Designing a minibinder against an ML domain protein

A site built from strands and loops asks a binder to cover nonpolar side chains without stranding the charges and backbone groups between them, which need either water or a hydrogen-bond partner. The ML domain-containing protein from Rhabditophanes sp. KR3021 presented such a surface, with aliphatic, aromatic and acidic residues side by side.

Target sequence: MTSCSNIIFVLAICAITVNCYPERVWSNVHFKNCKSKYEVVKVESTCNYVDDKCIFKHGQSPLLKITFRPNNAALGLTAGVKAKLDSSFVDFTLDNNDACLSGNVRCPLTPGETQQYIQGVNIREEYPNVGVQVNWQLFDNETKEAAVCIVFLGSVEN

The starting design was a helical minibinder of 90 residues: NQSISEIVEQKVEEKERNGTLSQLEIFAIKVLRLRQRRLRRLRQQAEQSGASAELQQEIEQLEREIEELQRRILRAFEQSDQESSSSSSN

Folding the sequences together gives this model.
Amino acid sequence: MTSCSNIIFVLAICAITVNCYPERVWSNVHFKNCKSKYEVVKVESTCNYVDDKCIFKHGQSPLLKITFRPNNAALGLTAGVKAKLDSSFVDFTLDNNDACLSGNVRCPLTPGETQQYIQGVNIREEYPNVGVQVNWQLFDNETKEAAVCIVFLGSVEN
Amino acid sequence: NQSISEIVEQKVEEKERNGTLSQLEIFAIKVLRLRQRRLRRLRQQAEQSGASAELQQEIEQLEREIEELQRRILRAFEQSDQESSSSSSN
């Protein structure tokens, strides 16, 4: 007997399970640290990870997980995402960039308490097939400094 | 008959004039312009030095990639236009 039958919300999710949060395979993502103030422990994703790139297939919603450890207290963090192609940047606005509300971060943040930021991204059909550097930052709401700053390679494909 | 390239450029000009390009559309157009510049460079190289089989294959591949991107840009424009229309039906 599955736990799905005990929760209406879970049953609704299961009725839409083609689009639900399925069991995912997590891959370690090779990343560069771009002067994070906090220790970044590791980056993981449910993307198809091949040849040190996240392959983002149209119509999918991969998750990104950043494990980090604060070295100072903070009231909250705000996410910012950029895609870089050659020397050009495009900012992407997340539906909700408050890491405390949609990103699984417990706020206020306590120094030394390791946390995981988790966020999904919908790869829309209109996105071009292109390789990009993804810059993902979590900014301290008070100081505006990058508590977390990572760069990893992605490629949008069919 | 207009080529897909002509259609895209007319629509881009219109949306730039109207200020109605979405963030996704702006990004896709930037990718298109980068590929178009690369294609011009490759064609100049072929004209100046003669096209090896490898250079000609690269040019043909880039032409296909540009056409595919133009089709995605048109789909993005259609989605934007449809969203504007459907907001009146909601």

Each mutant was made from the best design so far, called the template, and compared with it. All structures and shifts in binding were computed, and none was checked by experiment.

The first mutant combined Q23E, L34S and E47R in the binder's second helix, and it came out behind in the prediction. The changes added an acid, replaced a nonpolar side chain with a small hydroxyl and reversed a charge. Neither the mutant nor the starting design could be placed reliably on the target, so no contact explained the loss.

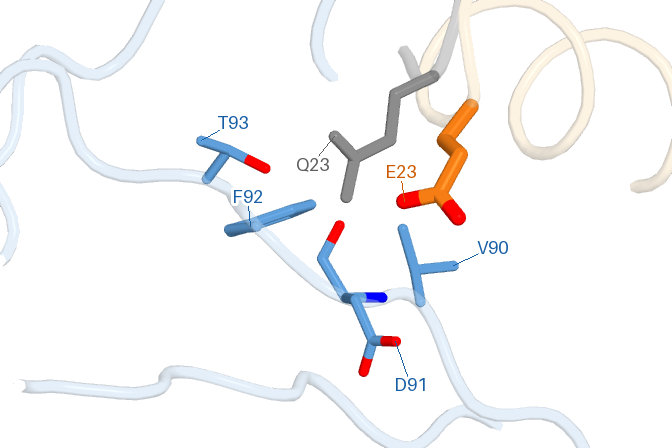
Q23E is shown near target Val90, Asp91, Phe92 and Thr93, with the old side chain gray, the new one orange and the target's residues blue. Only one of the repeated predictions is pictured each time, with dashes for its possible hydrogen bonds; some don't hold up in repeat predictions, and the text doesn't count them.

R71Y, in the third helix, left predicted binding about the same. The new tyrosine found no lasting partner on the target, and the starting design remained the template.

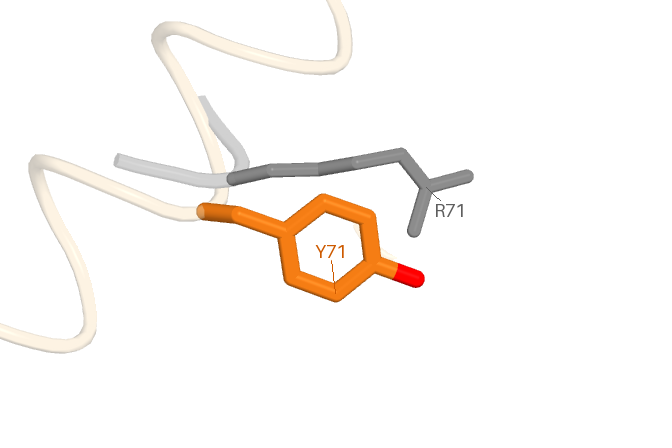
R71Y is shown with no target residue close enough to be drawn.

Pairing S5T in the first helix with Q23E also made no appreciable difference in the calculation. The binding geometry was still uncertain, leaving no contacts to interpret, and neither change was kept.

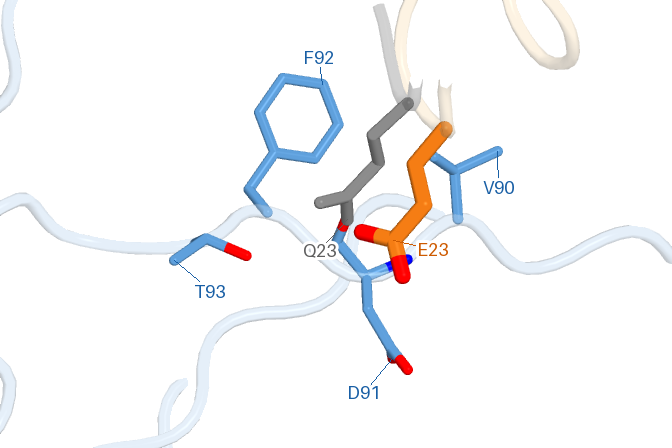
Q23E is shown with target Val90, Asp91, Phe92 and Thr93.

E25H, A28M and K30M, all in the second helix, were together expected to enhance affinity greatly. The binder now took up a defined position. Its Met30 lay against target Leu85, Ser88 and Val90, its Met28 grazed target Glu126 and Pro128, and its His25 had no consistent contact. Methionine offers much of lysine's reach without the charge, which plausibly suited the largely nonpolar strand surface by position 30, although the gain could not be assigned to one change. All three entered the template.

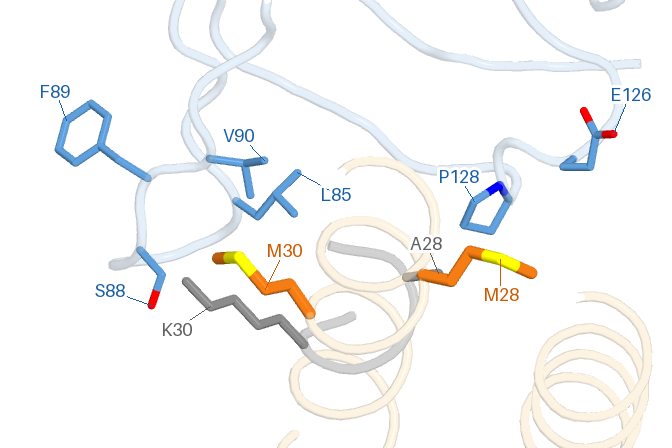
K30M and A28M are shown with target Leu85, Ser88, Phe89, Val90, Glu126 and Pro128.

The calculation strongly disfavored Q23Y with R37Y, both in the second helix. In the template, binder Gln23 had hydrogen-bonded to the backbone of target Asp91, and binder Arg37 had formed a salt bridge with target Asp86. With the tyrosines, the complex was no longer well defined. Tyrosine cannot supply arginine's charge and is bulkier than glutamine, so either change could have been responsible.

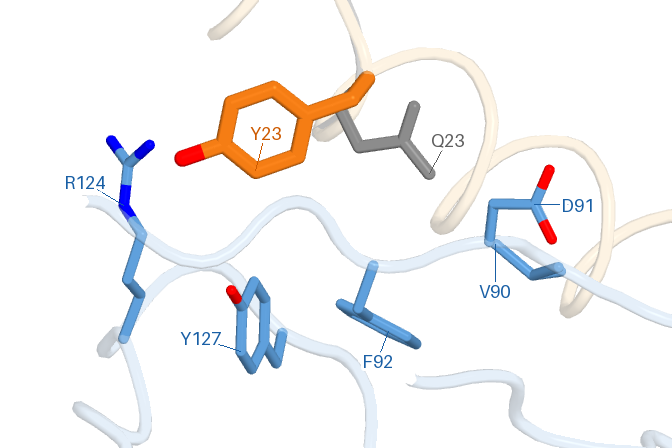
Q23Y is shown on the earlier design's pose, beside target Val90, Asp91, Phe92, Arg124 and Tyr127.

A mutant carrying F27V, M28Q and R72Q underperformed badly in silico. Binder Phe27, on the second helix, had nestled among target Leu85, Val90, Phe92, Tyr127, Pro128 and Val130. The neighboring Met28 had made only light contact, while Arg72 on the third helix had hydrogen-bonded to the backbone of target Glu125 and Glu126. The mutant had no reliable placement. Losing the aromatic ring was a plausible cause, but its effect could not be separated from the others here.

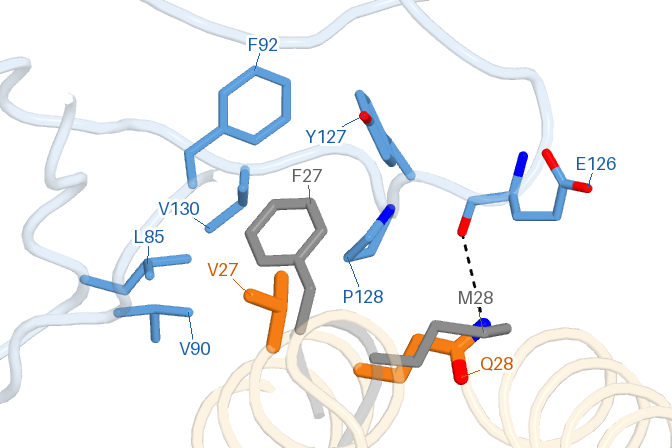
F27V and M28Q are shown with target Leu85, Val90, Phe92, Glu126, Tyr127, Pro128 and Val130.

Combining F27V with R41Y gave what was expected to be a far weaker binder. Again the model could not settle on a complex. Binder Arg41 had no regular partner on the target, so suspicion fell mainly on position 27, where a short, branched valine probably could not span the surface that phenylalanine had covered.

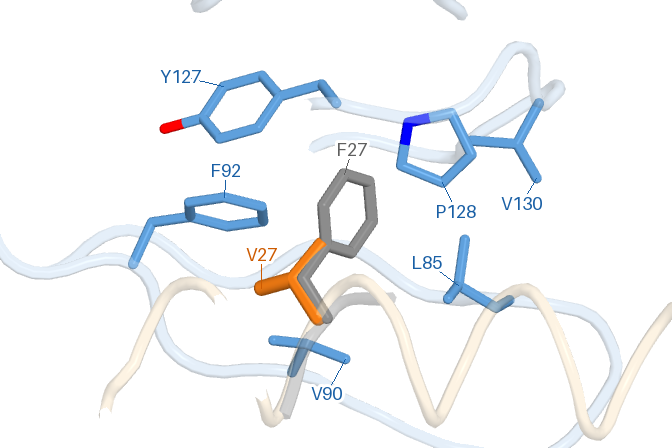
F27V is shown on the earlier design's pose, among target Leu85, Val90, Phe92, Tyr127, Pro128 and Val130.

Q23E on its own was favored by the calculation and was carried forward. Where glutamine had bonded to the backbone of target Asp91, glutamate hydrogen-bonded to both the backbone and side chain of target Thr93. Binder Ile26 also came to rest against target Val90. A carboxylate can accept hydrogen bonds from a backbone amide and a hydroxyl together, which may explain the gain. The earlier mutants containing Q23E had shown no benefit, perhaps because they lacked a settled interface to position the acid.

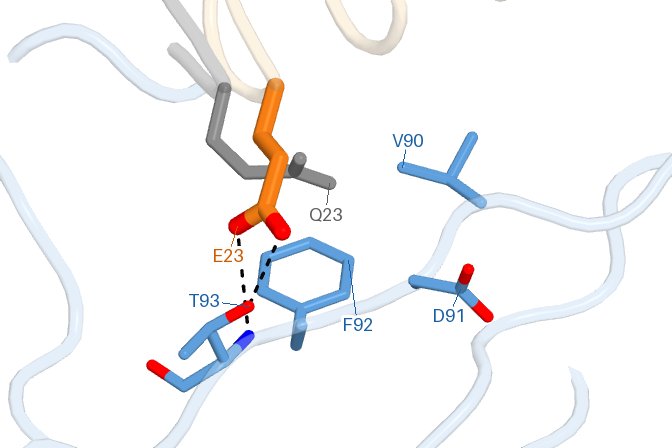
Q23E is shown beside target Val90, Asp91, Phe92 and Thr93.

E6A with R72S came out ahead in the prediction, and both changes joined the template. Binder position 6, in the first helix, had no persistent target contact before or after. Serine at position 72 gave up the arginine's hydrogen bond to the backbone of target Glu125, while elsewhere binder Glu23 gained packing against target Phe92. These contacts did not clearly explain the improvement, but they suggested that the arginine's bond was dispensable.

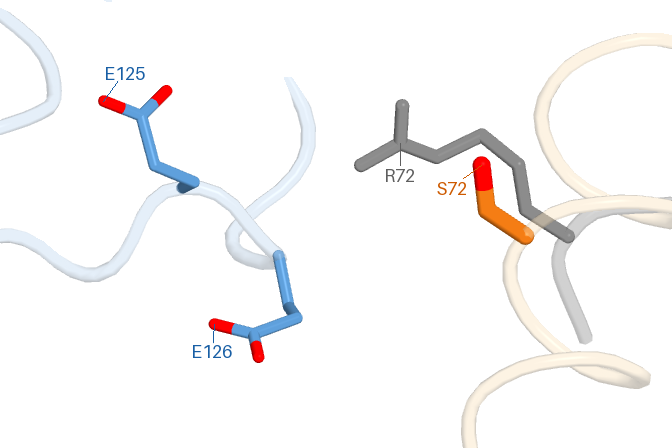
R72S is shown with target Glu125 and Glu126.

F27V alone was expected to reduce affinity sharply. The phenylalanine had contacted target Leu85, Val90 and Phe92 along one stretch of chain, and Tyr127, Pro128, Val130 and Val132 along another. With valine, the binder lost its defined position. This isolated the change shared by two earlier losses and suggested that a side chain here needed size and shape as well as nonpolar character.

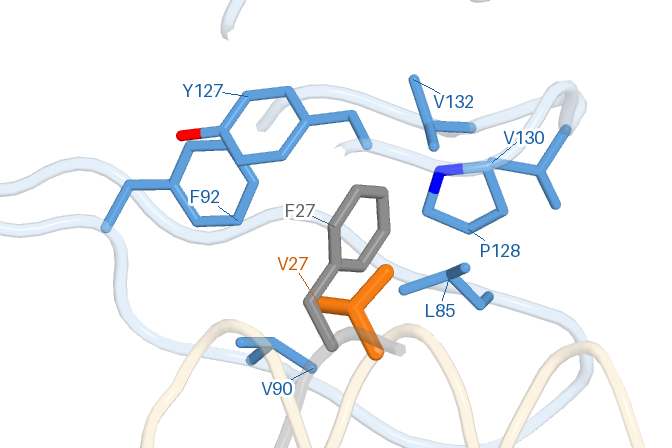
F27V is shown among target Leu85, Val90, Phe92, Tyr127, Pro128, Val130 and Val132.

The mutant with E23A and L69V fell far behind in the prediction. Alanine removed the carboxylate that had bonded to target Thr93, along with most of the side chain lying against Phe92 and Thr93. Valine shortened binder Leu69, which had reached from the third helix to target Pro128. No dependable complex emerged, and the damage could not be divided between the changes.

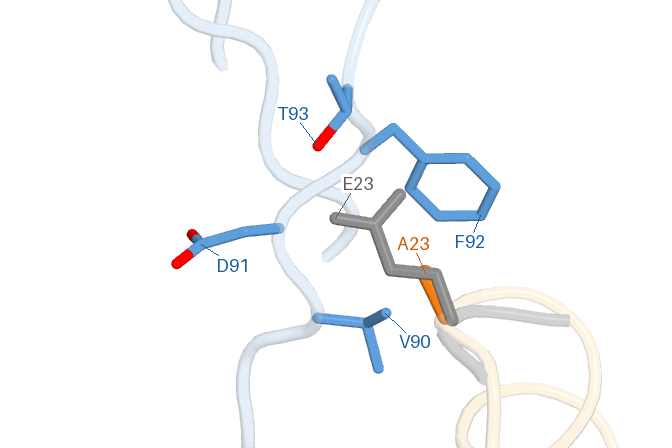
E23A is shown with target Val90, Asp91, Phe92 and Thr93.

E23M underperformed the template in silico. Methionine still leaned on target Phe92, but the packing and hydrogen bonds with target Thr93 were gone. Since the two side chains are similar in length, the result pointed to glutamate's polar end as a useful part of the contact.

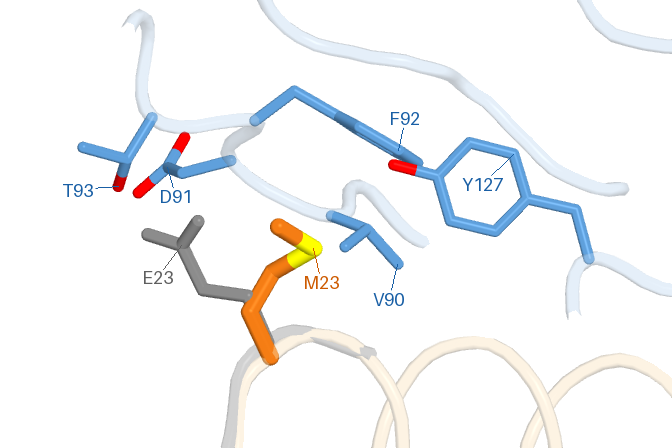
E23M is shown with target Val90, Asp91, Phe92, Thr93 and Tyr127.

The L34S mutant was expected to be a stronger binder and became the template. Leucine had only brushed target Asp86, whereas serine hydrogen-bonded to it and sat against target Leu85. Binder Val31 also gained contact with Leu85 as binder Phe27 lost it. A small hydroxyl was probably a better neighbor for the acid than a bulky hydrocarbon. The same change had been part of the disfavored first mutant, a reminder that a combined result on one background need not hold for a single change on another.

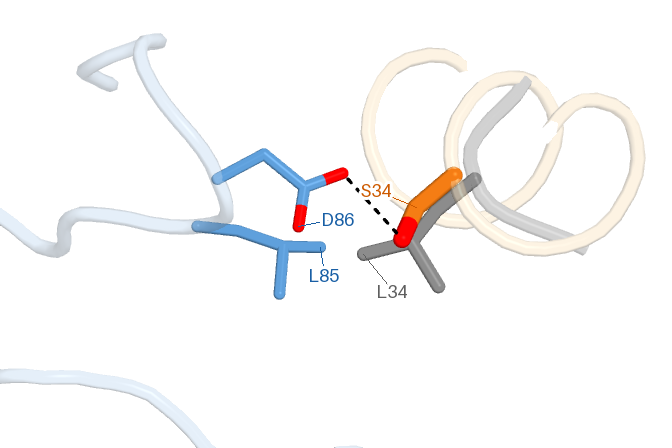
L34S is shown with target Leu85 and Asp86.

F27W was heavily disfavored by the calculation. Tryptophan stayed in the site, keeping target Val90, Phe92, Pro128, Val130 and Val132 as neighbors, gaining Ala83 and losing Tyr127. That exchange alone hardly explained so large a drop. The bigger ring system may have fitted awkwardly, or its NH may have been poorly accommodated in nonpolar surroundings.

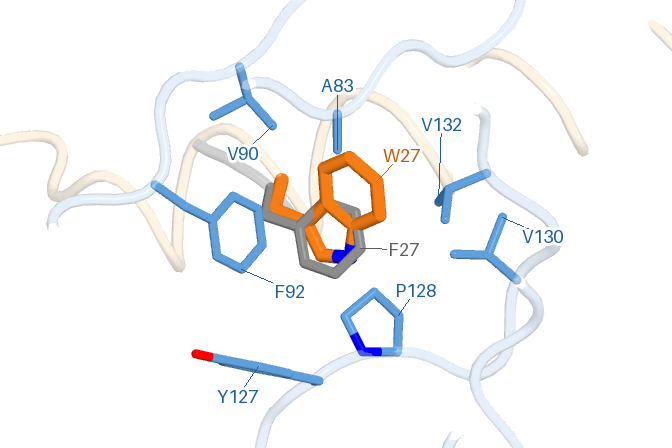
F27W is shown among target Ala83, Val90, Phe92, Tyr127, Pro128, Val130 and Val132.

M30Q was expected to reduce affinity. Glutamine made a hydrogen bond to target Ser88 and still touched Val90, but it gave up methionine's packing with Leu85 and Phe89. Nearby, binder Ile26 lost target Val90, binder Val31 lost target Leu85, and binder Phe27 traded target Val132 for Leu85. The new hydrogen bond apparently did not make up for the thinner nonpolar coverage of the strands.

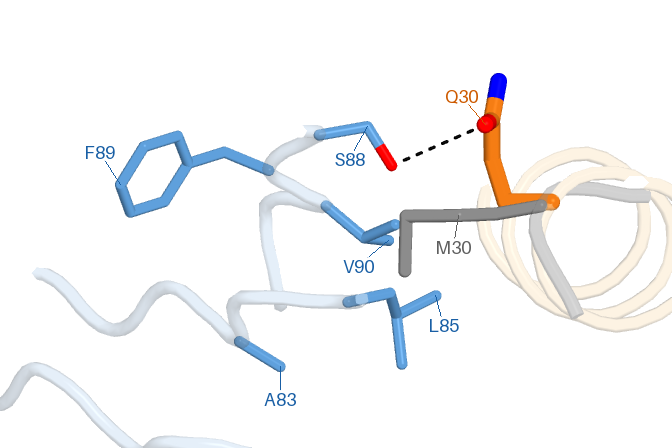
M30Q is shown with target Ala83, Leu85, Ser88, Phe89 and Val90.

Q79S, in the third helix, came out about level with the template in the prediction. Neither side chain engaged the target consistently, which fitted the lack of effect, and the change was not kept.

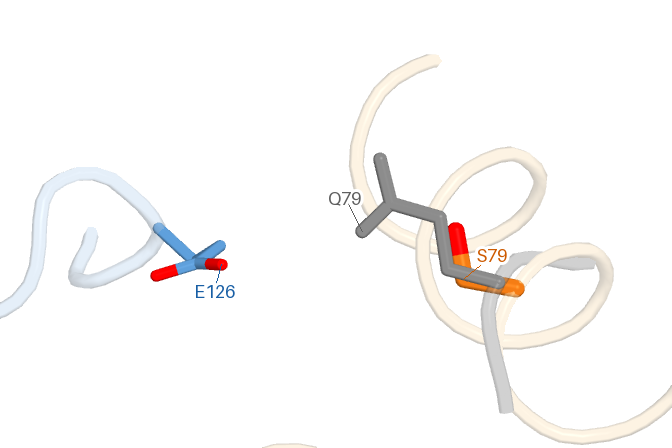
Q79S is shown with target Glu126.

With F27Y, the design was expected to be a much weaker binder. The packing of phenylalanine between target Val90 and Phe92 and the stretch from Tyr127 to Val132 gave way to an uncertain placement. Tyrosine adds only a hydroxyl, which probably found neither room nor a partner there. Together with the valine and tryptophan results, this suggested a site closely matched to phenylalanine.

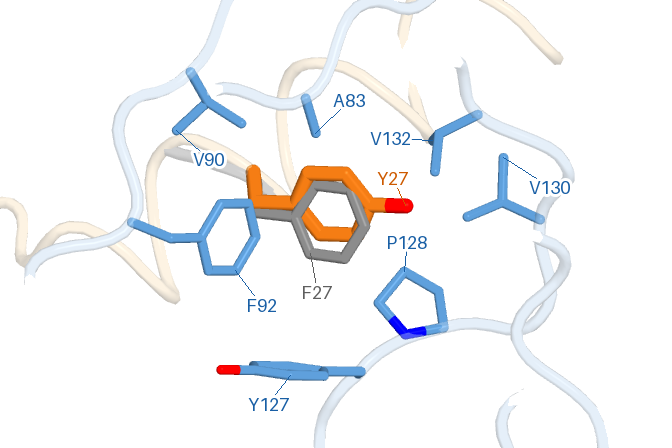
F27Y is shown on the earlier design's pose, among target Ala83, Val90, Phe92, Tyr127, Pro128, Val130 and Val132.

M28N underperformed by a wide margin in silico. Methionine had merely skimmed target Glu126 and Pro128, while asparagine hydrogen-bonded to the Glu126 backbone and packed against Pro128. At the same time, binder Phe27 lost contact with target Val90. The new bond may have drawn the helix out of its preferred position, and asparagine is also a poorer helix former than methionine, but neither explanation was established.

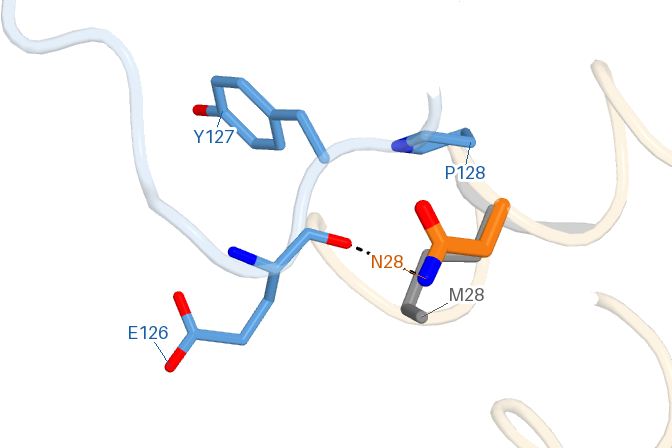
M28N is shown with target Glu126, Tyr127 and Pro128.

The best design overall was the template reached with L34S, which carried E6A, Q23E, E25H, A28M, K30M, L34S and R72S. It had a confidently modelled interface and was expected to be a far stronger binder than the starting design.

Final sequence: NQSISAIVEQKVEEKERNGTLSELHIFMIMVLRSRQRRLRRLRQQAEQSGASAELQQEIEQLEREIEELQRSILRAFEQSDQESSSSSSN

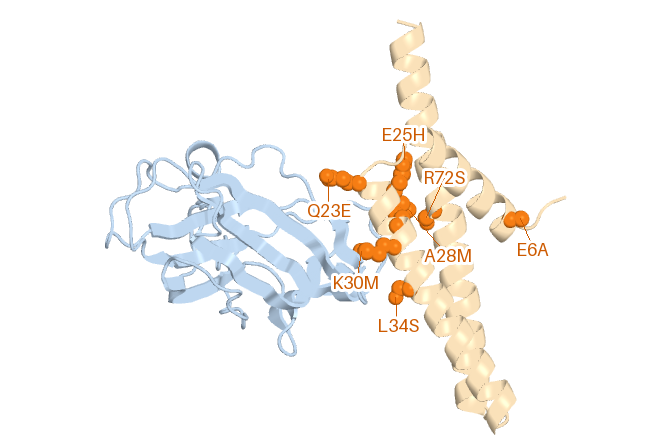
The whole final complex is shown with the target pale blue, the binder pale orange and the side chains that differ from the start as orange spheres.

Overall, the predictions favored a helix with a nonpolar center and polar contacts toward either end. The center was binder Phe27, set among target Val90, Phe92, Tyr127, Pro128, Val130 and Val132, together with a long nonpolar side chain, Met30, across the strand surface around target Leu85 and Val90. Binder Leu24, Ile26, Val31 and Leu69 completed the packing. At one end, the calculation preferred glutamate at position 23, hydrogen-bonded to target Thr93. At the other, it preferred serine at position 34 beside target Asp86, with binder Arg37 forming a salt bridge to the same acid and binder Arg35 bonding to the backbone of target Asn129. Neither arginine was tested alone.

The predictions argued against making position 27 smaller, larger or more polar, against replacing the methionines at 28 and 30 with asparagine and glutamine respectively, and against a nonpolar side chain at 23. Changes at positions 71 and 79, which lacked steady contacts, offered nothing. New hydrogen bonds were favored at the polar edges of the site, but disfavored next to its center, where they came at the expense of nonpolar packing.